The target is the mRNA interferase RelE from Acetobacter.

Target sequence: MTSKNEYGIEFSVSAKKEWDKLSGDIKKQFKKKLEKLRFDPYAAPRLRGDLHGLFKVKLRSSGFRMIYQVIDDEIVILILGVGKRNNDDIYTSMKTRI

Starting nanobody, numbered sequentially rather than by an antibody scheme: EVQLVESGGGTVQPGGSLRLSCEVSGTTFIPIATGWDRQAPGKQRELVATIFYDGVTEYADSVKGRFAISRDKDKNTVYLEMNNLKPEDTAVYYCDVLEVNRRTGYLIRSWGQGTQVTVSS

Structure prediction before any mutation:
């Protein structure tokens, strides 16, 4: 009998700082998305370009985006960035972290 | 420290085939993807093929249907099968790996030294 895994949520240091700056309404919207993703973390679309190994969640009405990686062997969704897409600012910030 | 060792390059006639290999060792971070880039003289490096941690693959439009990427997890090796080669495929081919530091969220990309592929009549 196989059981479905519920993935934990973990933030990187930089992603946590970005998260803490979000309004309560935006946090609530992301939490709703994450409730579903914890049971199906591969359902979200992948990023394009040189970040294509990562996944994104977007909030259509506000333009905010969350970027994450799945760590299957620890059953964790690792959140790597959260922010508003504005001329690819969130993606550029993640690349400069290299 | 990550080490990437490419092999399998060479010279072939148009329409020929080659298989590139990349042995990956020394990884310490969370793997995201492994793949192949190429750079022809005087041109920018371009992504050719990628295999993700979960086995999904992606290809540049210029090589779809002709190139195939695969992975042997037991040997920590990634392969690029190149078929129906054209002069435009002539380039140095680099293996790359993309990782993430779990604590910081920093992305770490590493490349091998490259292997030459030459397609000429």
């Amino acid at each position: 009998m196989t059981s479905k895994n519920e993935y934990g949520i973990e933030f990187s240091v930089s992603a946590k700082k970005e998260w803490d700056k979000l309004s309560g309404d935006i946090k609530k919207q992301f939490k709703k998305k994450l409730e579903k993703l914890r049971f199906d973390p591969y359902a979200a679309p992948r990023l394009r370009g040189d970040l294509h190994g990562l996944f994104k969640v977007k909030l259509r009405s506000s333009g905010f985006r969350m970027i994450y990686q799945v760590i299957d062997d620890e059953i964790v969704i690792l959140i790597l960035g959260v922010g508003k897409r504005n001329n690819d600012d969130i993606y550029t910030s993640m690349k400069t972290r290299i | 420290e990550v080490q990437l060792v490419e092999s399998g390059g060479g010279t072939v006639q148009p329409g020929g085939s080659l298989r590139l290999s990349c042995e990956v060792s020394g990884t310490t971070f969370i793997p995201i993807a492994t793949g192949w880039d190429r750079q022809a003289p005087g041109k920018q490096r371009e992504l050719v093929a990628t295999i993700f941690y979960d086995g999904v693959t992606e290809y540049a439009d210029s090589v779809k249907g002709r190139f195939a990427i695969s992975r042997d997890k037991d040997k920590n090796t990634v392969y690029l099968e190149m078929n129906n080669l054209k002069p435009e495929d002539t380039a140095v081919y680099y293996c790359d790996v993309l990782e993430v530091n779990r604590r910081t969220g920093y992305l770490i990309r590493s490349w091998g030294q490259g292997t030459q592929v030459t397609v000429s009549s």

All structures and binding changes here are computed predictions, not laboratory measurements.

## Position 54

D54→Y is predicted to be damaging. In the starting design, which is the first baseline, this CDR2 aspartate lies against target Y42 and forms a salt bridge with target R46. The variant has no reliable binding pose. Tyrosine is bulkier and uncharged, so the lost charge pairing is a likely cause.

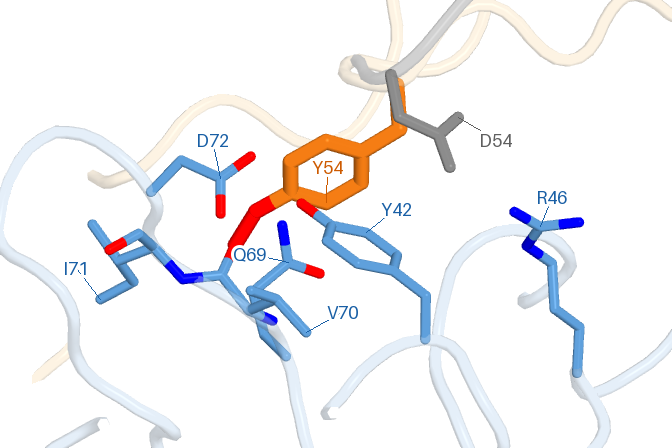
D54→Y near target Y42 and R46, with the old side chain gray, the new one orange and target residues blue. These views use one predicted model apiece and draw its polar contacts as dashes; the description keeps to bonds found in a majority of the models.

## Position 102

R102→Y is expected to hurt. The CDR3 arginine bridges to two target glutamates, E10 and E74, while resting against target I71 and L78. With tyrosine, the nanobody cannot be placed confidently. An aromatic ring might suit the hydrophobic pair, but it offers the acids no countercharge.

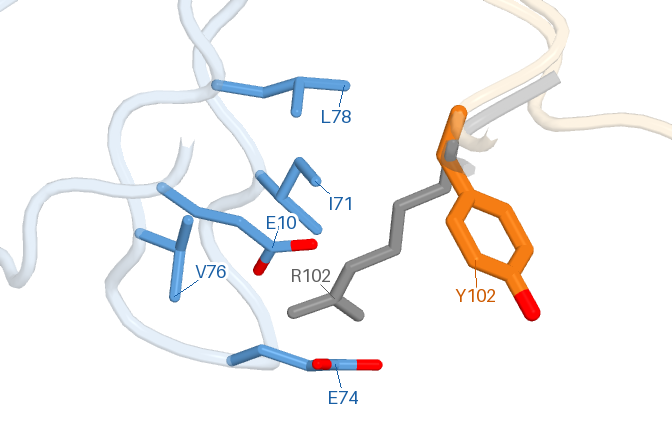
R102→Y laid onto the baseline pose, near target E10, I71, E74 and L78.

## Positions 54 and 102

The prediction for D54→R + R102→K is damaging, and the binding mode becomes uncertain. The first swap puts a positive charge where aspartate paired with target R46. The second keeps its charge but gives up the broad guanidinium group that engaged target E10 and E74. Either could be responsible.

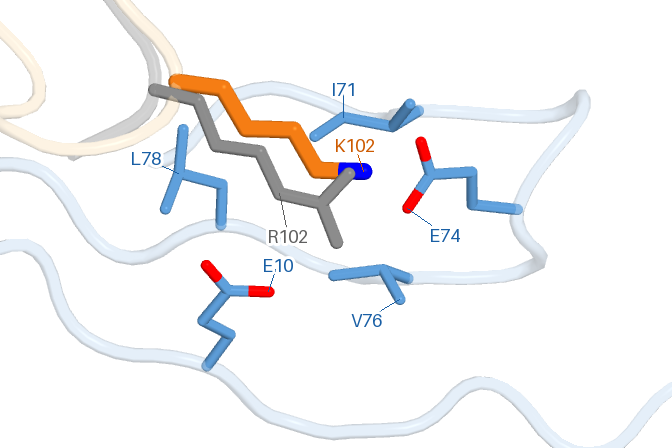
R102→K laid onto the baseline pose, near target E10, E74 and L78.

## Position 53

Y53→R is predicted to be advantageous. The CDR2 tyrosine only grazes target V70, D72 and D73, whereas arginine forms a salt bridge with D73. Elsewhere, binder R109 gains contact with target T96. The benefit probably comes from placing a long, positive side chain within reach of an acidic patch. This variant becomes the baseline.

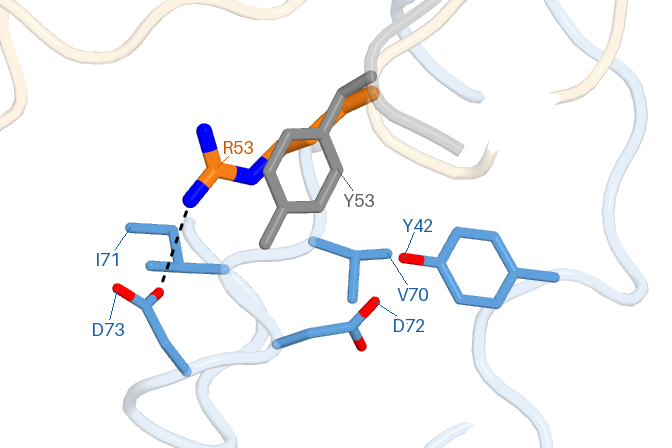
Y53→R beside target V70, D72 and D73.

## Positions 54 and 107

Together, D54→S + L107→I are expected to hurt badly. No dependable pose emerges. Serine cannot reproduce the salt bridge to target R46. In CDR3, L107 nestles against target L51, L54 and M94, and isoleucine, which branches closer to the backbone, may fit there differently. The two effects cannot be separated.

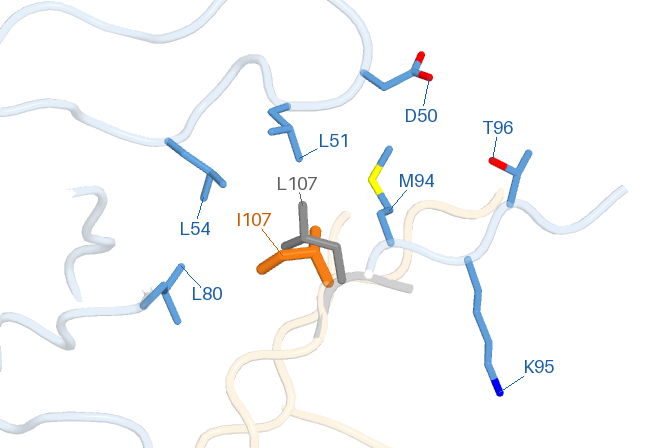
L107→I among target L51, L54 and M94.

## Positions 52 and 109

F52→H + R109→N is predicted to be severely damaging. In the baseline, F52 of CDR2 packs against target R46, H52 and G53. R109 of CDR3 hydrogen-bonds to target H52 and the backbone of D50, and also touches T96. The variant has no trustworthy pose. A more polar ring may pack less well and asparagine may fall short of arginine's partners, but neither swap is tested alone.

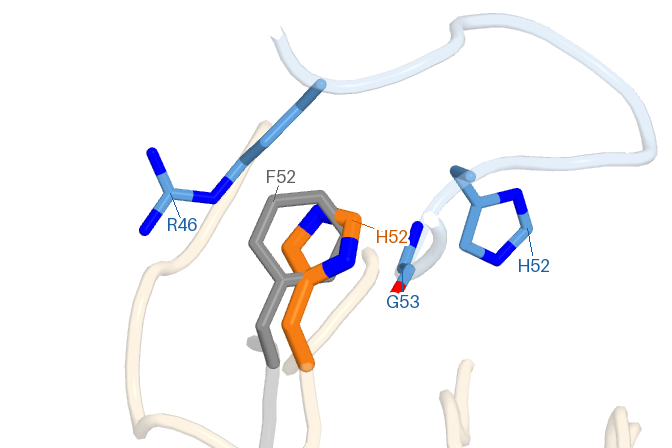
F52→H against target R46, H52 and G53.

## Position 105

G105→S is expected to help. This CDR3 glycine makes only glancing contact with target S12, L80 and M94. Serine hydrogen-bonds to S12 and to the backbone of L80, and packs against that leucine too. A small hydroxyl side chain seems to fill the gap while finding polar partners. Binder L47 and T50 lose their packing on target H52, and R102 loses target I71, yet the swap is carried into the baseline.

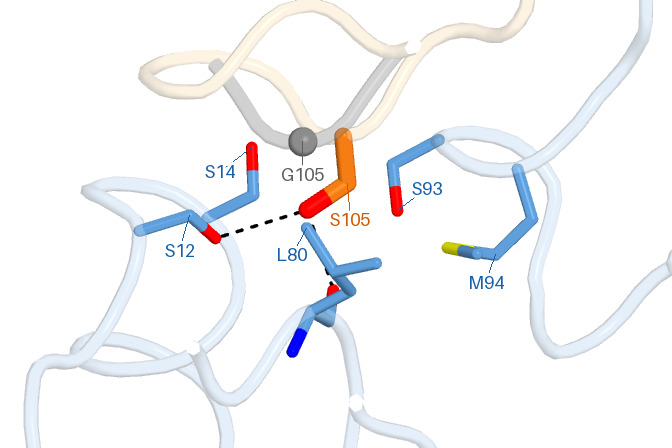
G105→S near target S12, L80 and M94.

## Position 105 again

S105→Q is expected to hurt considerably. The serine's hydrogen bonds to target S12 and L80 give way to a complex with no clear arrangement. Glutamine can also hydrogen-bond, so its length is the likelier problem at a site that accommodates glycine and serine.

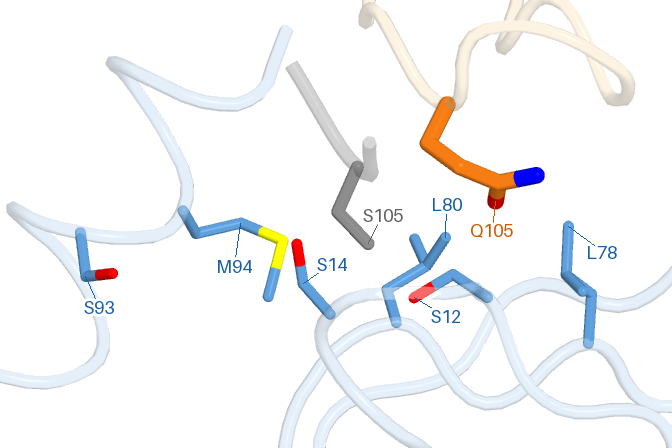
S105→Q near target S12, S14 and L80.

## Position 32

For I32→P, the predicted effect is strongly damaging. The CDR1 isoleucine sits against target L54 and Q69, and the proline variant finds no convincing pose. Proline restricts the backbone and removes its amide hydrogen, so it may distort the loop as well as alter the packing.

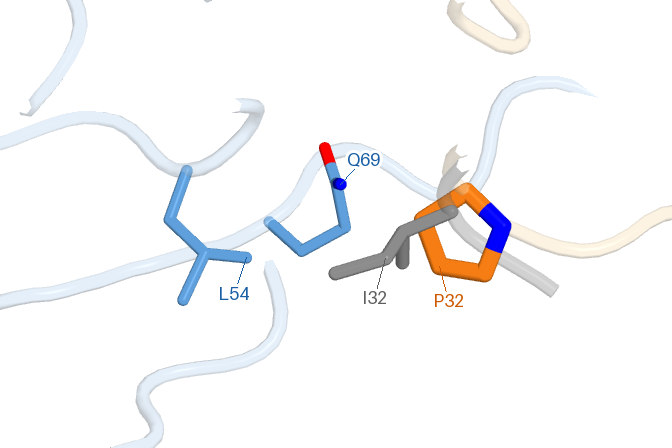
I32→P laid onto the baseline pose, beside target L54 and Q69.

## Positions 32 and 105

I32→T + S105→Y is predicted to be very damaging, leaving the pose unresolved. Threonine brings a hydroxyl to the hydrophobic contact with target L54. Tyrosine puts a large ring where serine fits against target S12 and L80. Crowding would agree with the glutamine result, although the threonine may share the blame.

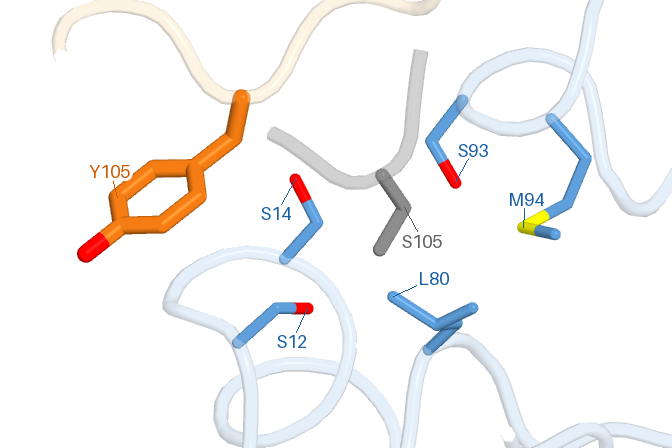
S105→Y laid onto the baseline pose, near target S12, L80 and M94.

## Positions 31 and 32

P31→I + I32→V is predicted to be advantageous. Neither the baseline's proline nor the new isoleucine at 31 holds a consistent contact with the target. At 32, valine keeps the packing on target L54 and touches G53 instead of Q69. A smaller hydrophobic side chain may seat better, or removing proline may relax CDR1, but the contacts do not settle which. Both swaps enter the baseline.

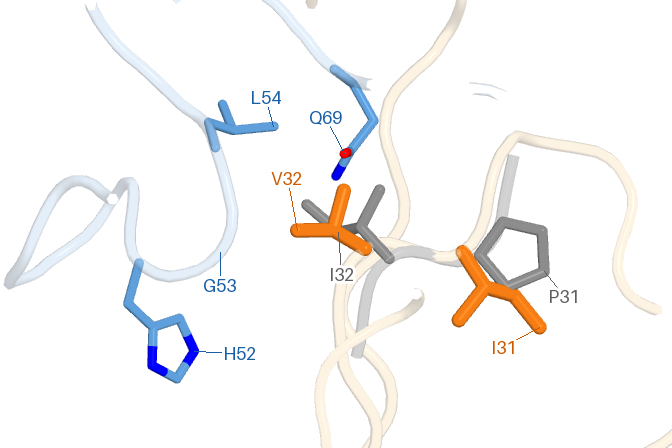
P31→I + I32→V near target G53, L54 and Q69.

## Positions 101 and 103

N101→S + R103→V is expected to hurt. In CDR3, position 101 merely brushes target L80 with either side chain. Valine at 103 preserves arginine's packing and backbone hydrogen bond with target V13, and adds a backbone bond to target S14. These contacts do not explain the decline, and they show that an extra hydrogen bond need not improve a design.

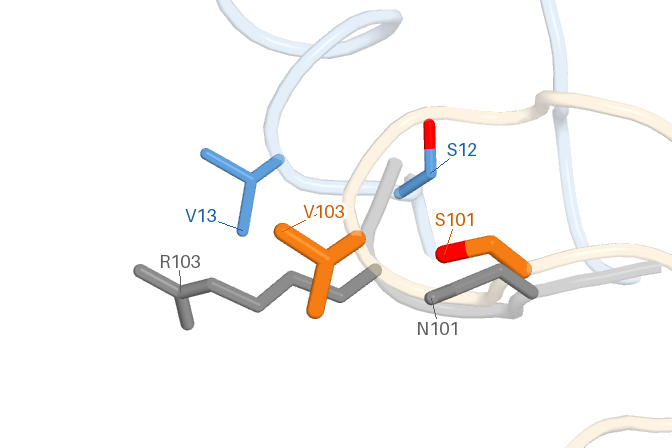
N101→S + R103→V near target S12 and V13.

## Position 98

L98→E is predicted to be highly damaging. The CDR3 leucine has only marginal contact with target D50 and H52, yet the glutamate variant lacks a credible pose. A negative charge may be repelled by D50, or the leucine may help support the binder's own loop.

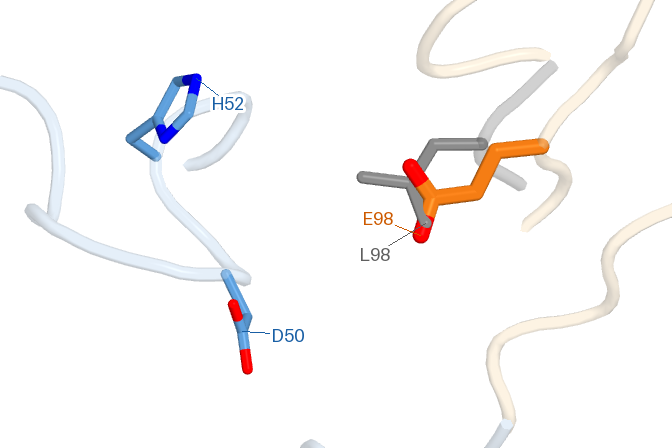
L98→E near target D50 and H52.

## Position 58

The swap E58→N is expected to hurt. The CDR2 glutamate has no persistent target partner, and asparagine just skims target G49 and H52. Meanwhile, binder F52 loses its packing on target R46, and binder Y106 loses target R97. The cost may therefore be indirect, arising from a small shift across the interface.

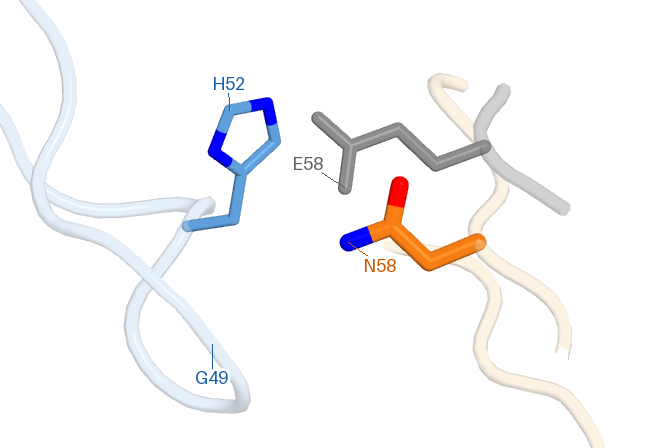
E58→N near target G49 and H52.

## Position 108

I108→L is predicted to be tolerated, with essentially no change. The CDR3 isoleucine makes no lasting target contact, and leucine only grazes target R97. Exchanging similar side chains at this peripheral site appears to matter little, and the baseline keeps isoleucine.

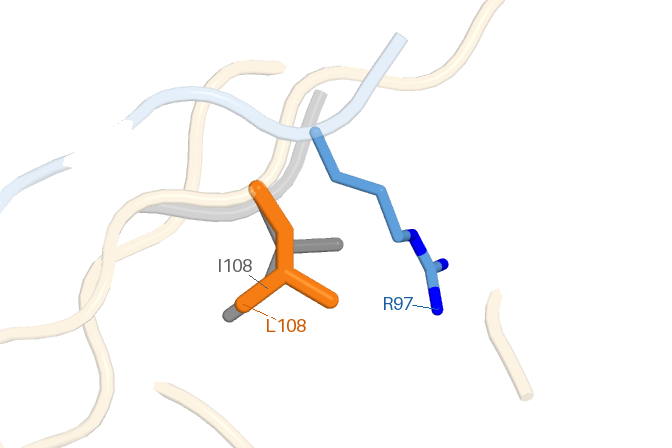
I108→L beside target R97.

## Position 102 again

R102→N is expected to hurt severely. Arginine's salt bridges to target E10 and E74 disappear, and asparagine makes only faint contact with target S12, V13 and L78. As with tyrosine, the likely shortcoming is the missing positive charge, here compounded by a shorter reach.

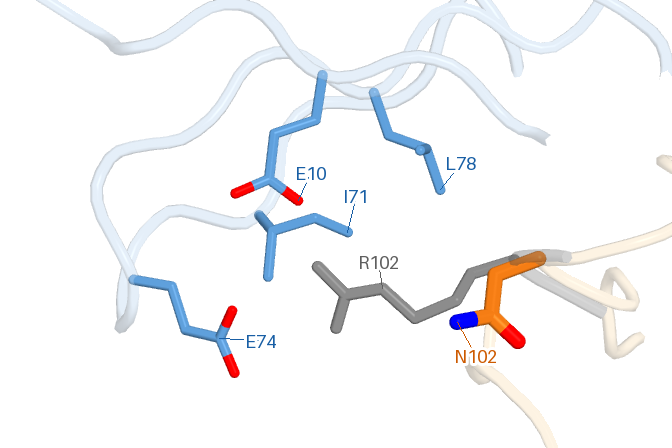
R102→N near target E10, E74 and L78.

## What the target favors

The best design carries P31→I + I32→V + Y53→R + G105→S. It is predicted to bind far better than the start, though confidence in its modelled interface is only moderate.

Final sequence: EVQLVESGGGTVQPGGSLRLSCEVSGTTFIIVATGWDRQAPGKQRELVATIFRDGVTEYADSVKGRFAISRDKDKNTVYLEMNNLKPEDTAVYYCDVLEVNRRTSYLIRSWGQGTQVTVSS

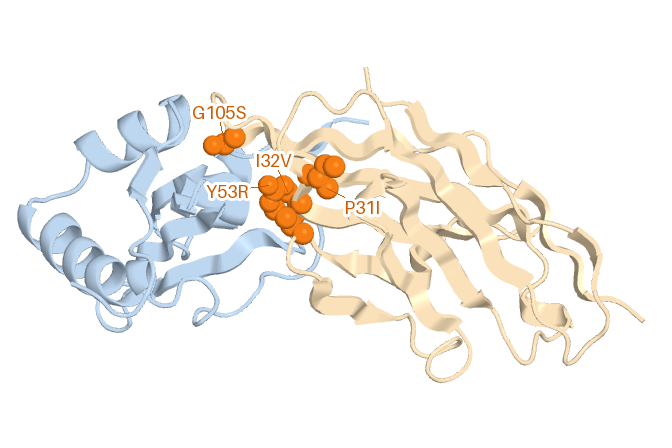
The final complex, with the target pale blue, the binder pale orange and side chains that differ from the start as orange spheres.

The predictions favor matching the target's charges site by site: binder R102 for target E10 and E74, R53 for target D73, and D54 for target R46. They also favor a small hydrogen-bonding residue at binder 105, with serine meeting target S12 and the L80 backbone.

Hydrophobic packing supports these polar contacts. Binder V32 and F52 cover target L54, G53, H52 and R46, while binder I30, V100, Y106 and L107 meet target I71, L80, R97 and L51, respectively. The backbones of binder R103 and T104 bond to target V13 and S14. Evidence for the preferred side chains at 32, 52 and 107 rests largely on combined swaps.

The predictions argue against removing the charges at binder 54 and 102, enlarging 105 beyond serine, or placing proline at 32 or glutamate at 98. Sparse contact is no guarantee that a position is free to change: 108 accepts a conservative swap, but the swaps at 58 and 98 both carry a predicted cost.